Biochemist: The target is the hemoglobin-like flavoprotein fused to a Roadblock/LC7 domain, from Methylacidiphilum.

Target sequence, possibly a single domain: MTQERIKLIQKSWLYVMDKADEAGRLFYKRLFEVEPNVRSLFKENIEKQGKKLIDVINWIVLNLQDIDTVFGGAKELARRHVRYGVQVEHYPLVGHTLIWTLGNIIGKEWTKELEQAWTEAYEALSQVMIEEHKKGQ

Starting antibody Fv: VH: EVQLQQSGAELVRAGSSVKMSCKASGYNFTDNSLNWVKQRPGQGLEWIGYIDPYDGITKYNEKFKGKTTLTVDKSSSTAYMQLRSLTSEDSAVYFCARFPIFDFFDDEIYWGQGTTLTVSS VL: DIQMTQTTSSLSASLGDRVTISCRASQDITSFLNWYQQKPDGTVSLLIYYASNLASGVPSRFSGSGSGTDYSLTISNLEQEDIATYFCQQALSLPLTFGGGTKLEIK

A model of the two together, with the target as the first chain:
Amino acid sequence: MTQERIKLIQKSWLYVMDKADEAGRLFYKRLFEVEPNVRSLFKENIEKQGKKLIDVINWIVLNLQDIDTVFGGAKELARRHVRYGVQVEHYPLVGHTLIWTLGNIIGKEWTKELEQAWTEAYEALSQVMIEEHKKGQ
Amino acid sequence: EVQLQQSGAELVRAGSSVKMSCKASGYNFTDNSLNWVKQRPGQGLEWIGYIDPYDGITKYNEKFKGKTTLTVDKSSSTAYMQLRSLTSEDSAVYFCARFPIFDFFDDEIYWGQGTTLTVSS
Amino acid sequence: DIQMTQTTSSLSASLGDRVTISCRASQDITSFLNWYQQKPDGTVSLLIYYASNLASGVPSRFSGSGSGTDYSLTISNLEQEDIATYFCQQALSLPLTFGGGTKLEIK
Repeated sequence: MTQERIKLIQKSWLYVMDKADEAGRLFYKRLFEVEPNVRSLFKENIEKQGKKLIDVINWIVLNLQDIDTVFGGAKELARRHVRYGVQVEHYPLVGHTLIWTLGNIIGKEWTKELEQAWTEAYEALSQVMIEEHKKGQ
Repeated sequence: EVQLQQSGAELVRAGSSVKMSCKASGYNFTDNSLNWVKQRPGQGLEWIGYIDPYDGITKYNEKFKGKTTLTVDKSSSTAYMQLRSLTSEDSAVYFCARFPIFDFFDDEIYWGQGTTLTVSS
Repeated sequence: DIQMTQTTSSLSASLGDRVTISCRASQDITSFLNWYQQKPDGTVSLLIYYASNLASGVPSRFSGSGSGTDYSLTISNLEQEDIATYFCQQALSLPLTFGGGTKLEIK
């Protein structure tokens, strides 16, 4: 991740935070449309789940300059996900859904470069989480 | 039923080192980072650092780099903090605490009872 | 580093009172804020996480509010067991930092 891409992500995220409730709802609506079977992994209502998702992403985005701490948090989360029944194939699903959601929320400011920056960040994070998930097996 | 049981009070000479412990029970020890916090008498709380028990990776507050070493023993579910080159400034109560790194949406934060350290000249 | 300020270091109130304790961050911490209670015996426990969520087992007379740089802990209907020191803590970035504490006494 270059500093330039980190700054692009952080700037674009401001648009999403202005529409945080909508972003959370849209993400889970899309996720359950694409893969209905994952709904059983979520114990709380969708409004609460949406808020939690946005808060986690917000923390990650705000700390991207301290990537080692972000990866530490991701590893902890991945270990908990194994106990929740999350599977390795769920990480690409979440990633594609997130990128789709950001594009829809950000709208005309969504560019190919921004899509690539967010995709790179998510793939780096998910790779760390997938590796940690496999260790817990 | 999560418990963090800390070792007993210590009285040590200035210039020496001390190692205190924090034994975890009631959860899977390697699931969450363990943090250490300093409280001097009548003063606020200072975060010292954390250790991830799974792989031993540490992060330190810059103020405590060189003063402290955090380690774990997975087999006994015990975390350790060593303080070196003790001065009267190190006299304090030291807490271990289980904070998930993503603790802002999670109420699974637990504190040990604290270990009192007194440094004599 | 993010500095956390609790301007009131001690506070006296009567049983049954409503008490508000303030906490200010040196920058926007976007609700990444916890409140802790330290009893006179030194025991520390979580009261509020993420600015406004009540931790399990904490009485409903405790509540948290605020956003940005300004946060508050409110205790309604003060009880004897609420004698403690209350700390705020930002959870946005390392190093984790705490307010100086507000000692609550019953007069």

Structural biologist: The structures and binding effects, however plausible, are predicted rather than measured.

Biochemist: Numbering each chain sequentially, what does VH F105E do?

Structural biologist: This CDR-H3 phenylalanine rests against target Lys52 and Val56. With glutamate, predicted binding is about the same, so the change is not kept. The Lys52 contact survives while the Val56 contact goes, suggesting that the ring is dispensable.

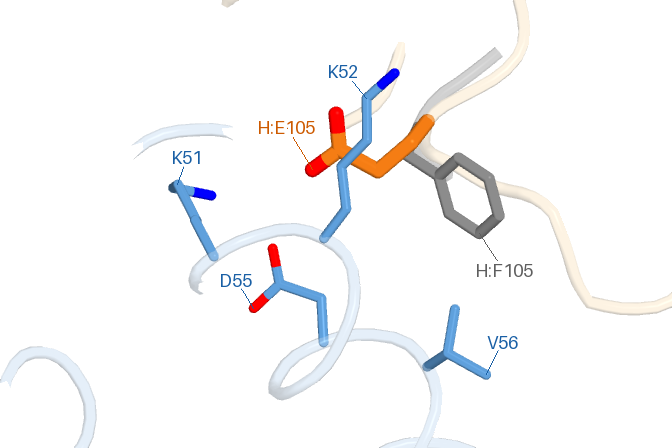
VH F105E beside target Lys52 and Val56, with the old side chain gray, the new one orange and target residues blue. Here and below, any dashes link polar atoms that lie close in one sampled model; the description keeps to bonds found in a majority of the models.

Biochemist: And VL L92W, in CDR-L3?

Structural biologist: The leucine touches target Leu62, and its backbone hydrogen-bonds to target Trp59 and Asn63. The variant ranks far lower. No reliable pose emerges, so I can only suspect that tryptophan is too bulky here.

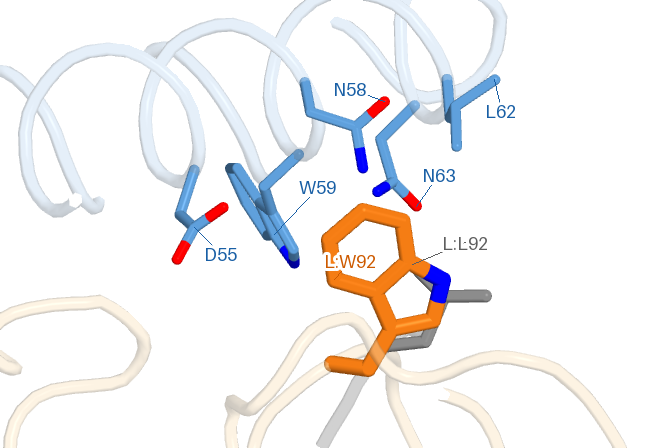
VL L92W with target Trp59, Leu62 and Asn63.

Biochemist: What about VH F102R?

Structural biologist: This CDR-H3 ring nestles among target Trp59, Ile60, Gly73, Ala74 and Leu77. Predicted binding is weaker. Arginine instead forms a salt bridge with target Asp55, and the pose shifts, breaking the bridge between VH Asp55 and target Lys75. The nonpolar patch probably cannot accommodate a charge.

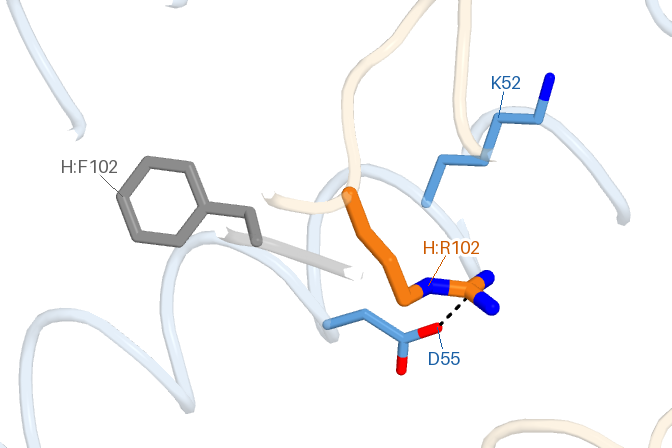
VH F102R near target Lys52 and Asp55, with the old binder laid onto the new pose.

Biochemist: Next door, how does VH I101H fare?

Structural biologist: Isoleucine lies against target Trp59, Gly72, Gly73 and Glu76, with a backbone hydrogen bond to that glutamate. The ranking hardly moves, so isoleucine stays. Histidine loses Trp59 but adds a hydrogen bond to Glu76, perhaps an even trade.

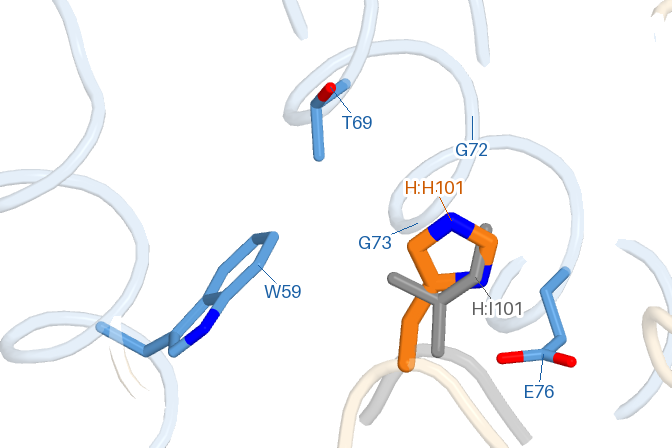
VH I101H among target Trp59, Gly72, Gly73 and Glu76.

Biochemist: What happens with VL T30Q, in CDR-L1?

Structural biologist: Threonine hydrogen-bonds to target Asn58. The predicted effect is positive, making this the running best. Glutamine keeps that bond and reaches target Leu62, while VH Tyr54 picks up target Glu132. The benefit could come from added contact or simply from removing threonine's branch near the backbone.

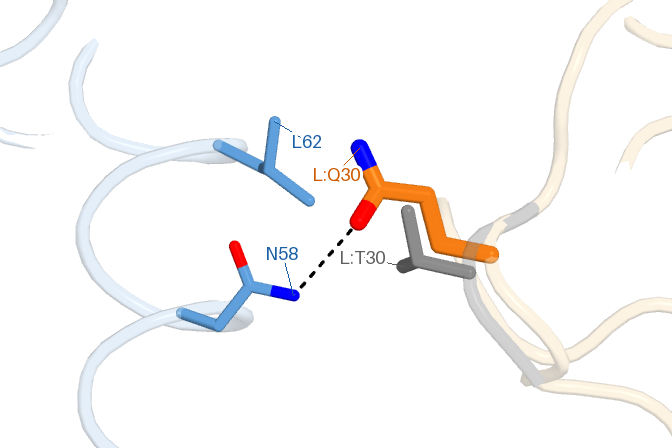
VL T30Q beside target Asn58 and Leu62.

Biochemist: On that background, what does VL L92I do?

Structural biologist: Leucine still contacts target Leu62, with backbone bonds to Trp59 and Asn63. Its isomer ranks lower. All those contacts persist, so they don't explain the drop, though isoleucine's shape may suit the loop less well.

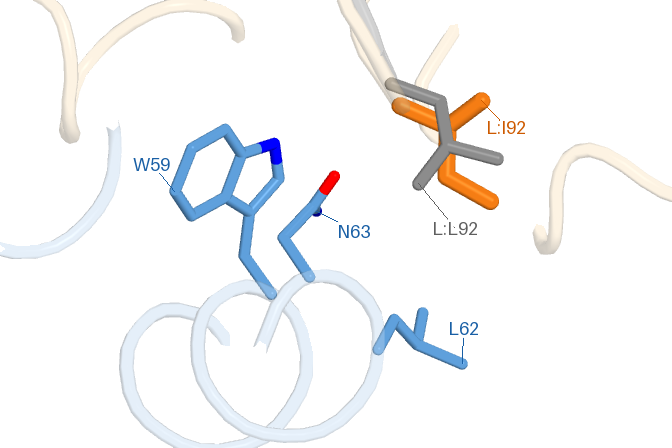
VL L92I with target Trp59, Leu62 and Asn63.

Biochemist: And VL Q30A?

Structural biologist: Glutamine bonds to target Asn58 and leans on Leu62. Predicted binding is essentially unchanged, and glutamine stays. Alanine only grazes both residues, which suggests that losing threonine matters more than glutamine's contacts do.

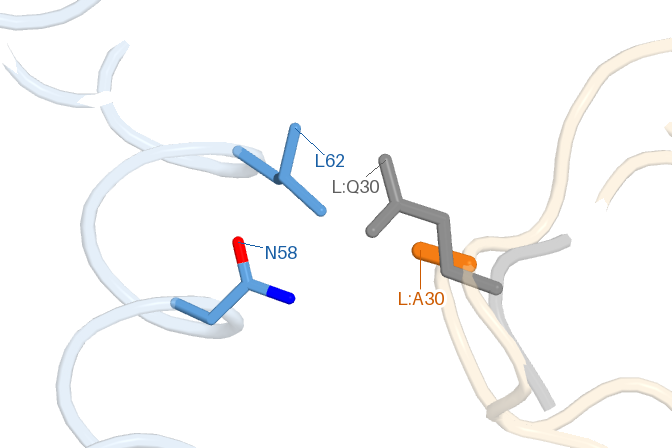
VL Q30A beside target Asn58 and Leu62.

Biochemist: How about VL A91T?

Structural biologist: This CDR-L3 alanine makes only glancing contact with target Trp59. The predicted effect is neutral, so the change is set aside. Threonine engages the tryptophan no better, apparently adding nothing useful.

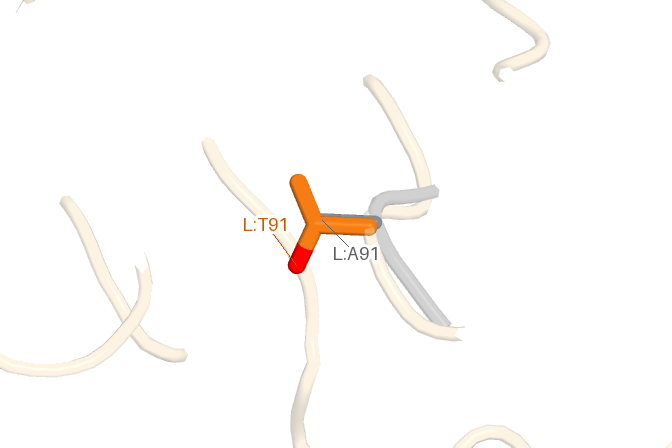
VL A91T, with no target residue close enough to draw.

Biochemist: In CDR-H1, what comes of VH S33R?

Structural biologist: Serine hydrogen-bonds to target Glu76 through both backbone and side chain. The predicted effect is negative. Arginine keeps the backbone bond and touches target Gly72, but forms no salt bridge. A small, well-placed hydroxyl seems to serve this glutamate better than a long, positive side chain.

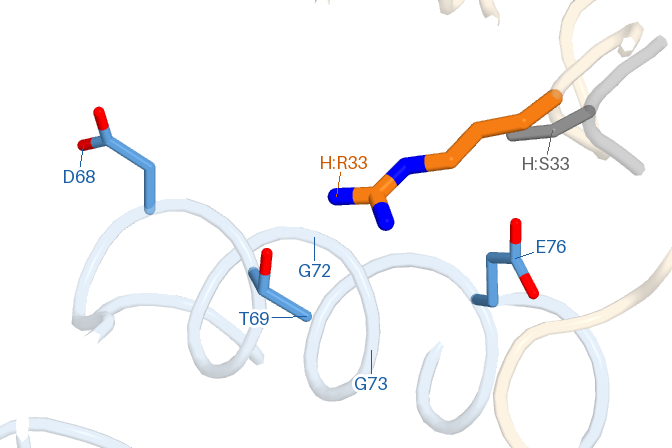
VH S33R near target Gly72 and Glu76.

Biochemist: What does VH I101Y do?

Structural biologist: Isoleucine covers target Trp59, Gly72, Gly73 and Glu76. With tyrosine, predicted binding is weaker. The ring adds target Thr69, and VH Asn32 gains a bond to Glu76, but VH Ser33 loses its bonds there and VL Gln30 releases target Asn58. The extra bulk probably displaces its neighbours.

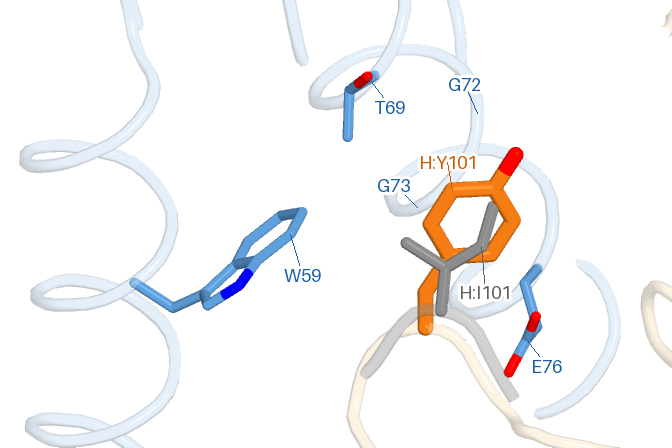
VH I101Y among target Trp59, Thr69, Gly72, Gly73 and Glu76.

Biochemist: And VH Y54S, in CDR-H2?

Structural biologist: Tyrosine lies against target Arg79, Glu132 and Lys135. The variant ranks higher and becomes the running best. Serine hydrogen-bonds to Arg79, as does the backbone of VH Asp31, and VH Phe102 gains target Val56. This charged surface may prefer a compact polar partner to an aromatic ring.

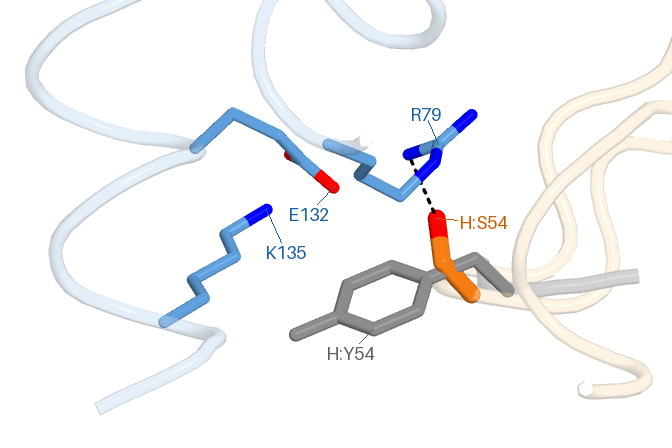
VH Y54S with target Arg79, Glu132 and Lys135.

Biochemist: What about the adjacent VH D55P?

Structural biologist: The aspartate forms a salt bridge with target Lys75. Predicted binding is far weaker. Proline scarcely reaches the lysine, VH Ser54 loses target Arg79, and VH Asp31 swaps target Arg83 for Arg79, approaching the like-charged Glu132. Both the lost charge and proline's rigid backbone could contribute.

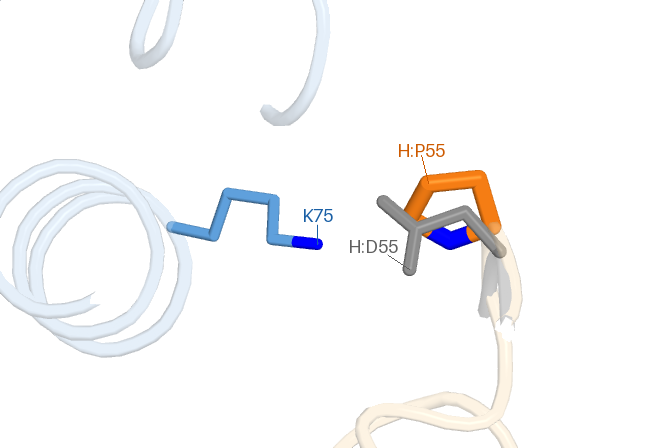
VH D55P near target Lys75, with the old binder laid onto the new pose.

Biochemist: How does VH Y50H compare?

Structural biologist: This CDR-H2 tyrosine just brushes target Thr69. The variant ranks about level and is not kept. Histidine makes no lasting target contact, so that light touch probably matters little.

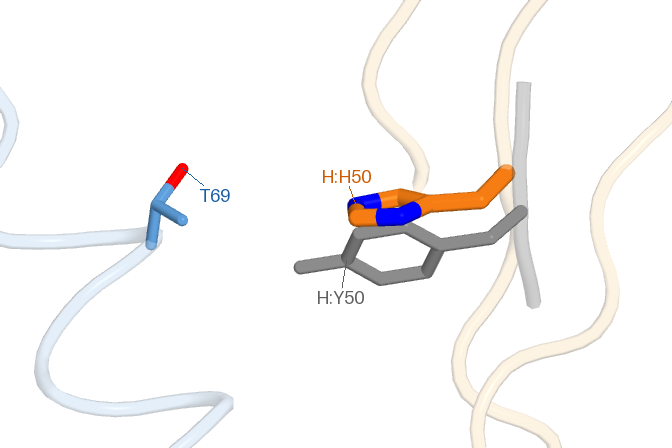
VH Y50H beside target Thr69.

Biochemist: And VL Q30N?

Structural biologist: Glutamine contacts target Asn58 and Leu62. Shortening it leaves predicted binding much the same, so the running best stands. Asparagine keeps Leu62 without the Asn58 bond. Elsewhere, a salt bridge from VH Asp106 to target Arg80 and a backbone bond from VL Ala91 to target Trp59 also lapse, apparently at little net cost.

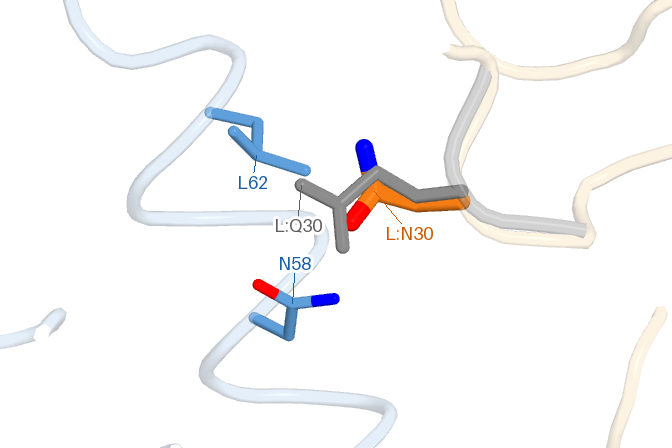
VL Q30N beside target Asn58 and Leu62.

Biochemist: What is the effect of VH F99I?

Structural biologist: This CDR-H3 phenylalanine has no persistent contact with the target. Predicted binding is stronger, giving a new running best. Isoleucine makes none either, and VH Phe105 loses a contact with target Leu77, so contacts don't explain the gain. The smaller residue might help the loop settle.

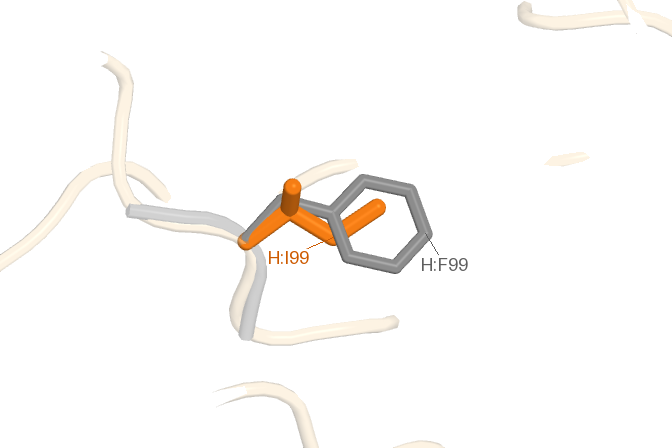
VH F99I, with no target residue close enough to draw.

Biochemist: What does VH I101H do on this background?

Structural biologist: Isoleucine still meets target Trp59, Gly72, Gly73 and Glu76. This time histidine ranks lower. It keeps those contacts, adds target Thr69 and bonds to Glu76 through its side chain, but VH Asn32 and VH Ser33 lose their side-chain bonds to that glutamate. Histidine may now disrupt more than it supplies.

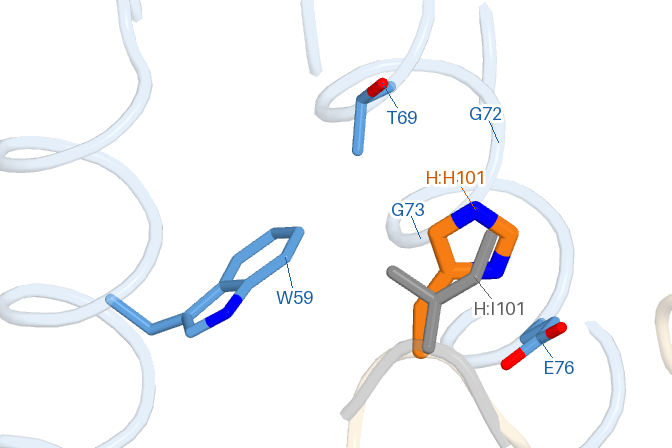
VH I101H among target Trp59, Thr69, Gly72, Gly73 and Glu76.

Biochemist: Which design is best overall?

Structural biologist: The one carrying VL T30Q, VH Y54S and VH F99I. It ranks far higher than the start, with a confidently predicted interface.

Final design: VH: EVQLQQSGAELVRAGSSVKMSCKASGYNFTDNSLNWVKQRPGQGLEWIGYIDPSDGITKYNEKFKGKTTLTVDKSSSTAYMQLRSLTSEDSAVYFCARIPIFDFFDDEIYWGQGTTLTVSS VL: DIQMTQTTSSLSASLGDRVTISCRASQDIQSFLNWYQQKPDGTVSLLIYYASNLASGVPSRFSGSGSGTDYSLTISNLEQEDIATYFCQQALSLPLTFGGGTKLEIK

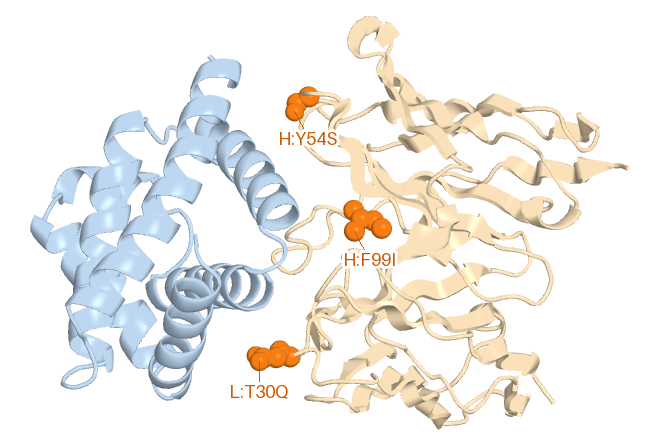
The final complex, with the target pale blue, the binder pale orange and the changed side chains as orange spheres.

Biochemist: So what does this target want from a binder?

Structural biologist: The predictions favor a hydrophobic centre, with VH Ile101, Phe102 and Phe104 and VL Phe32 gathered around target Trp59 on the helical surface. Beside it, VL Leu92 supplies backbone hydrogen bonds and outranks both isoleucine and tryptophan.

Around that centre, they favor acidic and small polar side chains. VH Asp31, Asp52 and Asp55 pair with target Arg83, Arg79 and Lys75 respectively. VH Asn32 and Ser33 hold target Glu76, and VH Ser54 bonds to target Arg79. Glutamine, alanine and asparagine serve about equally at VL 30, VH 105 tolerates glutamate, and VH 99 prefers isoleucine to phenylalanine.

They disfavor arginine at VH 102 or VH 33, proline at VH 55, and rings at VH 101 that disturb the hydrogen bonds to target Glu76.